# Fitting a Minibinder to a Clostridial Hemerythrin-Like Protein

A surface that mixes aromatic, polar and charged groups poses a problem of balance: a binder must cover the nonpolar parts without leaving polar groups cut off from both water and a partner. The site considered here, on a hemerythrin-like metal-binding protein from Clostridium, is such a surface, formed by two helical segments and the short loop between them.

Target sequence: MKLIWEKSLEIGYPDIDNQHKELLERINYFFESVNSGATKEEVIRILDFLEKYTNDHCKLEEEIQRKYNYGKYNQQCIQHQVFRNHLQDIRYIYESYGVTGAVINYMQQKILDFWNYHIQKLDKDFGRFLKEKCKVTI

Starting binder sequence: SLAEKVDKILARYGDKMDEKTKKALEEFKALADAHGPEGEANFALIERSAERGEEQDIVDLTAAFLKVIQ

A model of the two together, with the target as the first chain:
Amino acid sequence: MKLIWEKSLEIGYPDIDNQHKELLERINYFFESVNSGATKEEVIRILDFLEKYTNDHCKLEEEIQRKYNYGKYNQQCIQHQVFRNHLQDIRYIYESYGVTGAVINYMQQKILDFWNYHIQKLDKDFGRFLKEKCKVTI
Amino acid sequence: SLAEKVDKILARYGDKMDEKTKKALEEFKALADAHGPEGEANFALIERSAERGEEQDIVDLTAAFLKVIQ
Repeated sequence: MKLIWEKSLEIGYPDIDNQHKELLERINYFFESVNSGATKEEVIRILDFLEKYTNDHCKLEEEIQRKYNYGKYNQQCIQHQVFRNHLQDIRYIYESYGVTGAVINYMQQKILDFWNYHIQKLDKDFGRFLKEKCKVTI
Repeated sequence: SLAEKVDKILARYGDKMDEKTKKALEEFKALADAHGPEGEANFALIERSAERGEEQDIVDLTAAFLKVIQ
């Protein structure tokens, strides 16, 4: 499976758009490694990246959303927390039971769910909001 | 056994679950004890998901497990 970057995914905020591009590249690398037999190190690397990404990127988005009273702020916060919970669960199981085929498949599905729902749907709505509200301040 | 543990999940949370989720738990129950570490790891996630009311995660966890043990 390979995710494709399209111009329609850009929300118009460079720091966020760059973070989304980096996320896509790292997801595609991980998906490719699973097809080739993902190693323990590759699972750890993507977990470390996703945890850092979630902390840095979602915090920035939530801060902007709160500052400008974005109407779907609570929905975004919930989705960010759901993804963080999934990452914590995967790490807990990895540390307790090691890497199993079922856990890798589950991890792939939750990463894909986050990309499809959060990036392709929720963040596009947030991008439209930024164009309407933040243009006035820039 | 994992089968007994799944029965406890169904007894405790089953009234709040939809039929898709209960079917997923029954499928996992039928196969989990035969598959050692895969069953144990998958159940640990199922239990956490059930405690949080995250039914879609239970369905996804079962599907991930079945894909591996085929």

The 70-residue binder meets the target through helices 3 and 4. Helix 3 lies along target D89, Y92, I93 and Y97 and reaches the loop at T100. Helix 4 faces target H86 and the stretch from G101 to D113. All structures and outcomes here are computed rather than measured, with each mutation judged by comparing predicted interfaces. Every variant is made from the current lead, the best design up to that point.

## Helix 4 and the surface around target Y106

The first mutation, K67L, alters a helix 4 lysine that only grazes target N105. The variant ranks about level with the starting design, which remains the lead. Leucine makes the same marginal contact, so the position probably contributes little to the interface.

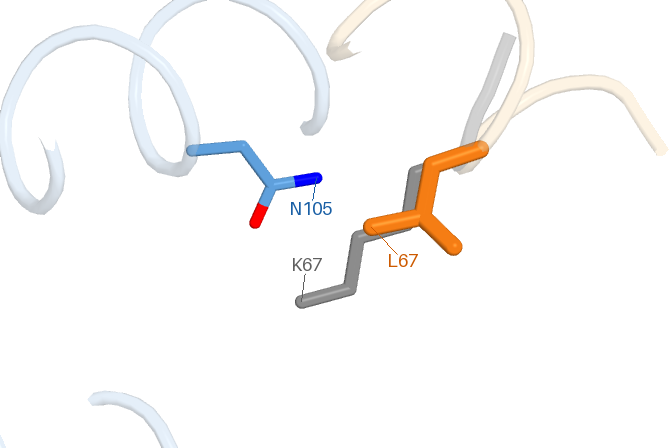
K67L beside target N105, with the old side chain in gray, the new one in orange and the target residue in blue. Dashes in these pictures mark polar contacts in a single prediction; the text follows the consensus of the predictions, so the two can differ.

Binder L61, also on helix 4, rests against target Y106, and L61A trims it to a methyl group. This variant ranks far higher and becomes the current lead. Alanine still touches Y106. A plausible inference is that leucine is too bulky for the space beside the ring, whereas alanine lets the helix settle more comfortably against the target.

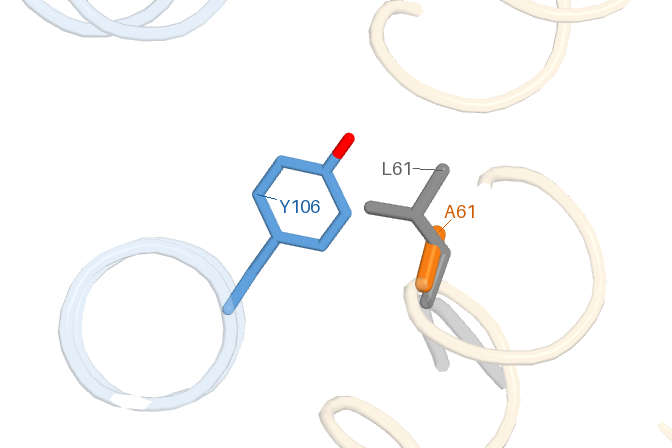
L61A next to target Y106.

One turn along, binder A64 contacts target A102, N105 and Y106. With A64N the modelled interface improves, and the mutation is carried forward alongside L61A. Asparagine gives up the A102 contact, keeps those with N105 and Y106, and forms a hydrogen bond to target Q109. That pairing of amides, impossible for a methyl group, is the likely source of the gain.

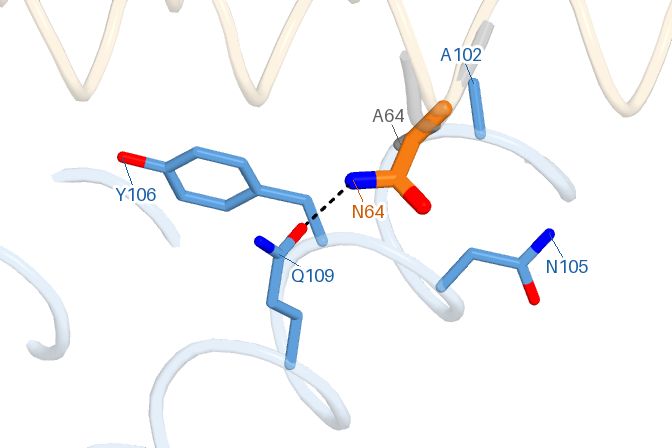
A64N among target A102, N105, Y106 and Q109.

N64Q adds a methylene group to this asparagine, the partner of target N105, Y106 and Q109. The prediction is essentially unchanged, and the lead keeps N64. Glutamine preserves the packing and the hydrogen bond to Q109 while also reaching target A102, which suggests that the amide matters more than the exact length of the side chain.

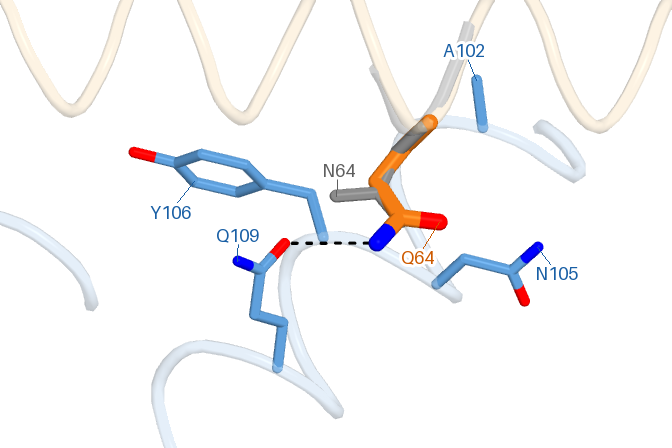
N64Q with target A102, N105, Y106 and Q109.

## The scaffold and the two contact helices

K5R exchanges one positive residue for another on binder helix 1, where the lysine has no persistent contact with the target. The variant ties roughly with the lead and is not adopted. Arginine finds no lasting partner on the target either, as expected for a conservative change away from the interface.

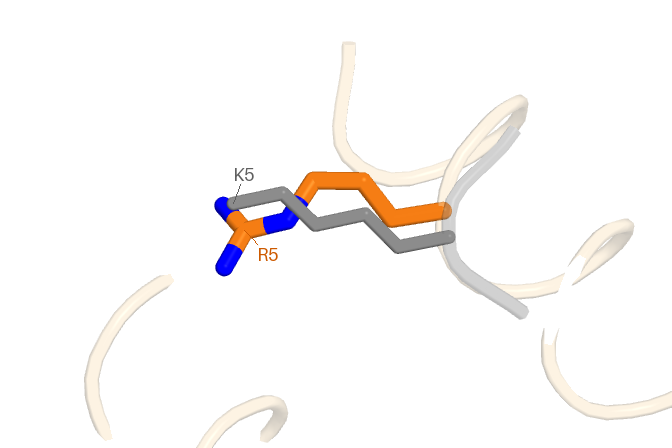
K5R, with no target residue near enough to be drawn.

On helix 3, binder A41 sits against target Y97 and T100, and A41F adds a phenyl ring there. The variant comes out far behind in the prediction. It cannot be placed reliably on the target, so its contacts are unknown, but the ring may simply be too large for the space that alanine occupies.

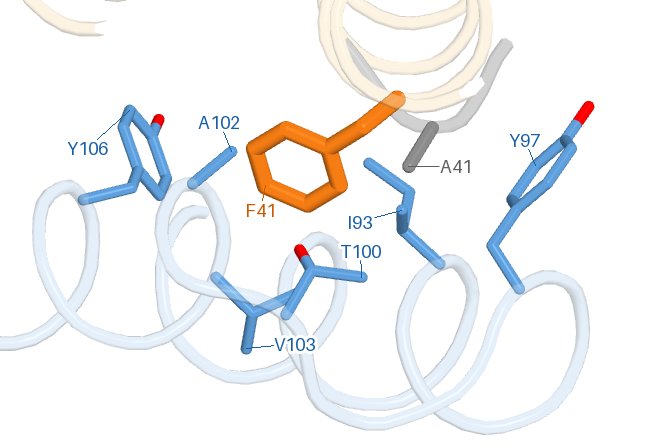
A41F with target I93, Y97, T100, A102, V103 and Y106.

N64F puts a phenyl ring on helix 4, replacing the amide that lies against target N105 and Y106 and bonds to Q109. The modelled interface deteriorates sharply. Phenylalanine touches target A102, N105, Y106 and Q109 but cannot supply the hydrogen bond, and binder D60 also loses its own hydrogen bond and packing with Q109. The ring thus seems to disrupt a small polar network, at a cost that its wider contact does not repay.

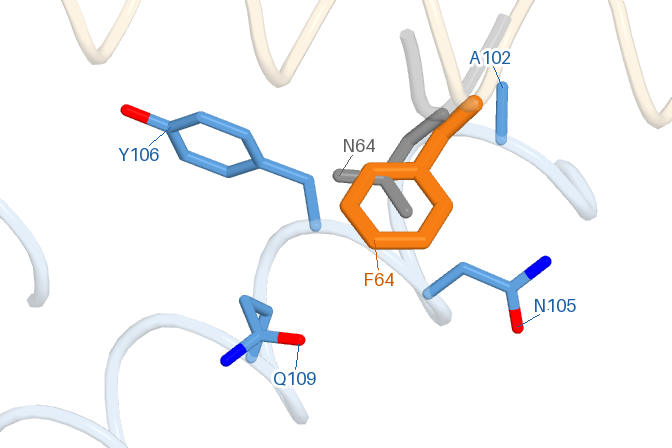
N64F among target A102, N105, Y106 and Q109.

A41V places a compact, branched side chain at the binder alanine that meets target Y97 and T100. This variant ranks far lower than the lead. Valine contacts target I93, Y97, A102 and V103, and binder N64 and V68 gain interactions with target N105. However, binder E38 loses its packing with target T100 and its hydrogen bonds to the backbone of G101 and A102. Together with A41F, this suggests that added bulk at position 41 pushes the binder out of its fit at the loop.

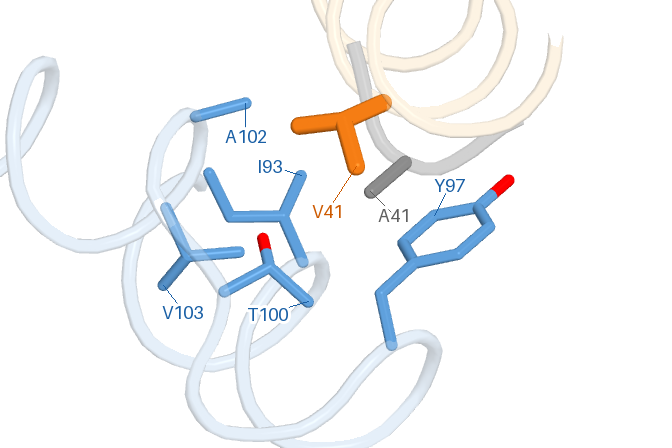
A41V with target I93, Y97, T100, A102 and V103.

## The edge at target D89 and the face of helix 4

Binder R52, on helix 3, leans on target N85 and forms a salt bridge with target D89. The R52Y variant is inferior by the score. Tyrosine only brushes D89, and the loss of both the charge pair and the N85 contact probably accounts for the decline.

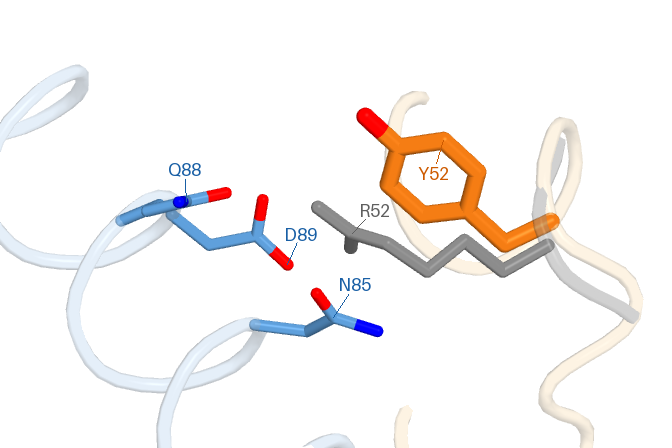
R52Y near target N85, Q88 and D89.

F65V shrinks a helix 4 phenylalanine that has just a glancing contact with target A102. In the prediction it falls far behind the lead. Valine skims A102 in the same way, so target contacts do not explain the result. The ring may instead support the binder's own fold, and valine is also a relatively poor helix former.

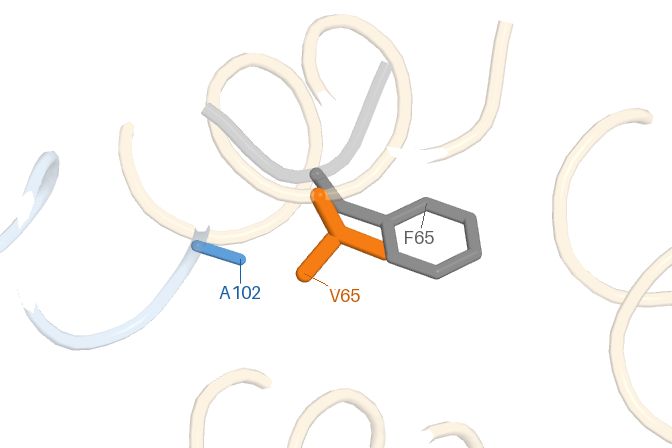
F65V beside target A102.

Back on helix 3, R48I replaces an arginine that lies against target D89 and Y92 and forms a salt bridge with D89. The ranking hardly moves, and R48 stays in the lead. Isoleucine retains only the Y92 contact. This salt bridge appears dispensable, perhaps because binder R52 is still available to pair with D89 and a nonpolar side chain suits the tyrosine ring.

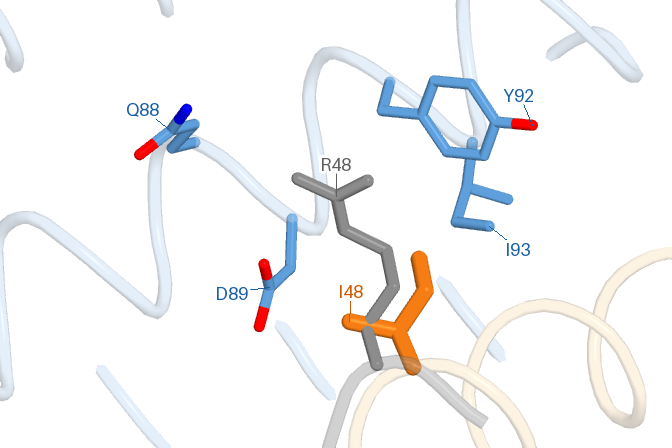
R48I with target Q88, D89, Y92 and I93.

A61L restores the original leucine where binder alanine touches target Y106, now with N64 present. The variant is markedly inferior by the score. Leucine still contacts Y106, and binder A44 gains target I93, but binder R48 loses its packing with target Y92, as does binder D60 with target Y106 and K110. These scattered changes support the inference that bulk at position 61 alters how the whole binder sits.

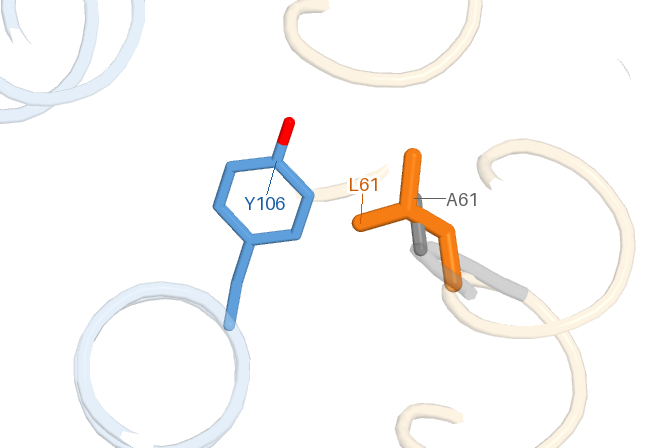
A61L next to target Y106.

## The loop at target T100

Binder E38, on helix 3, lies against target T100 and hydrogen bonds to the backbone of G101 and A102. When E38Q turns its carboxylate into an amide, the design ranks lower. Glutamine keeps the T100 contact but loses the hydrogen bonds. Target G101 and A102 begin a helix, where exposed backbone NH groups typically favor a negatively charged acceptor, so a neutral amide is probably a poorer cap.

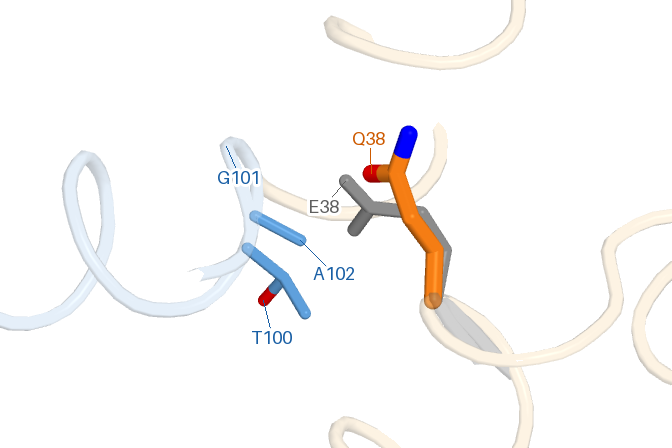
E38Q at target T100, G101 and A102.

E38D keeps the charge but shortens the side chain that spans target T100 and the adjoining backbone. This variant also comes out behind. Aspartate preserves the hydrogen bonds to G101 and A102 but no longer rests on T100. Each substitution removes a different interaction, implying that glutamate is favored for both its charge and its length.

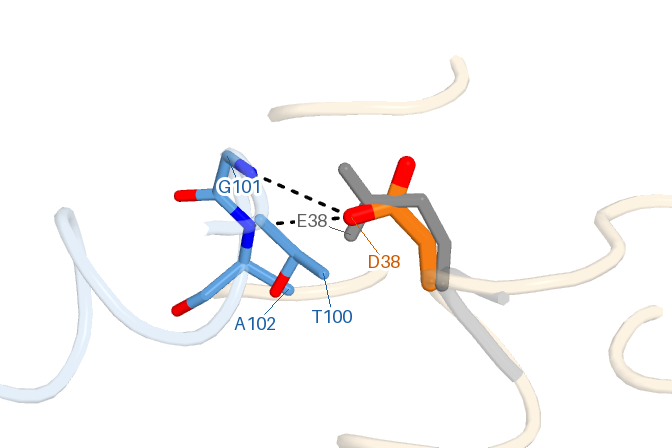
E38D at target T100, G101 and A102.

## The neighbours of target Y106

In the current lead, binder D60 on helix 4 contacts target Y106, hydrogen bonds to Q109 and forms a salt bridge with K110, although it also lies near the like charge of target D113. D60F replaces it with an uncharged ring, and the modelled interface deteriorates greatly. Phenylalanine lies against target N105 and Q109, without the aspartate's polar interactions.

Elsewhere, binder N42 and L45 gain contact with target A102, and binder A44 with target I93. Yet the hydrogen bonds from binder D57 to target H86 and from binder N64 to target Q109 disappear, and binder A61 parts from target Y106. The aspartate's apparent role in positioning helix 4 seems to outweigh any repulsion from D113.

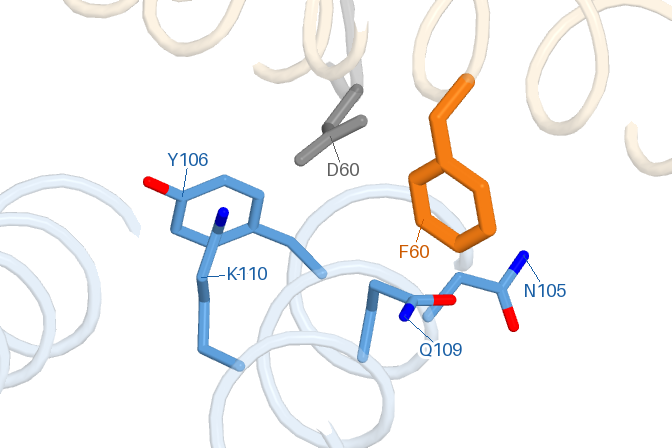
D60F with target N105, Y106, Q109 and K110.

L45A truncates the helix 3 leucine that bridges target I93 and Y106. The variant ranks far lower, and the prediction yields no dependable arrangement of the complex. Leucine probably fills a hydrophobic space between the two target helices that a methyl group leaves empty. The same substitution therefore has opposite effects at binder positions 45 and 61, although both touch Y106.

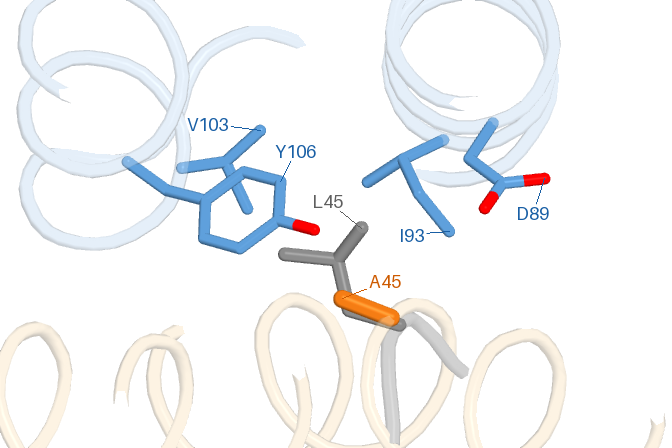
L45A laid onto the earlier design's pose, with target D89, I93, V103 and Y106.

## The whole interface

The best design overall is L61A/A64N, which ranks far higher than the starting binder and has a confidently predicted interface.

Final binder sequence: SLAEKVDKILARYGDKMDEKTKKALEEFKALADAHGPEGEANFALIERSAERGEEQDIVDATANFLKVIQ

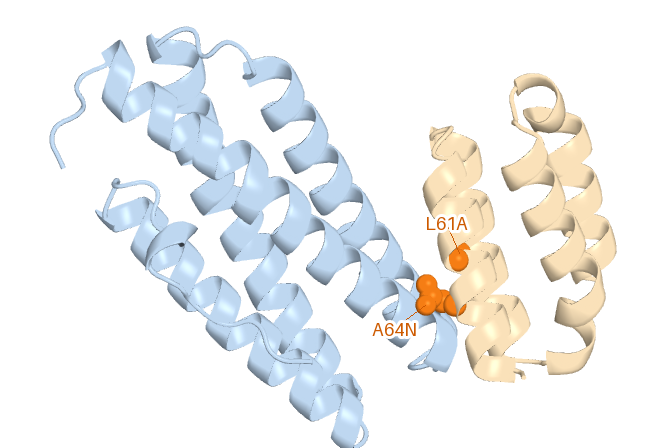
The final complex, with the target in pale blue, the binder in pale orange and the side chains changed by L61A/A64N as orange spheres.

At the centre of this site, the predictions favor nonpolar side chains of closely matched size: leucine at binder position 45 against target I93 and Y106, alanine at 41 against Y97 and T100, and alanine at 61 against Y106. Around that centre they favor specific polar partners. Binder E38 caps the target helix beginning at G101 while touching T100, binder R52 pairs with target D89, and binder D60 engages target Q109 and K110. An amide at position 64, either asparagine or glutamine, also bonds to Q109.

Binder positions 5, 48 and 67 tolerate the substitutions tried, whereas F65 is best retained despite its slight contact with the target. The changes to avoid, by these predictions, are added bulk at 41 or 61, truncation at 45, a shorter or neutral residue at 38, and aromatic rings in place of the polar side chains at 52, 60 and 64.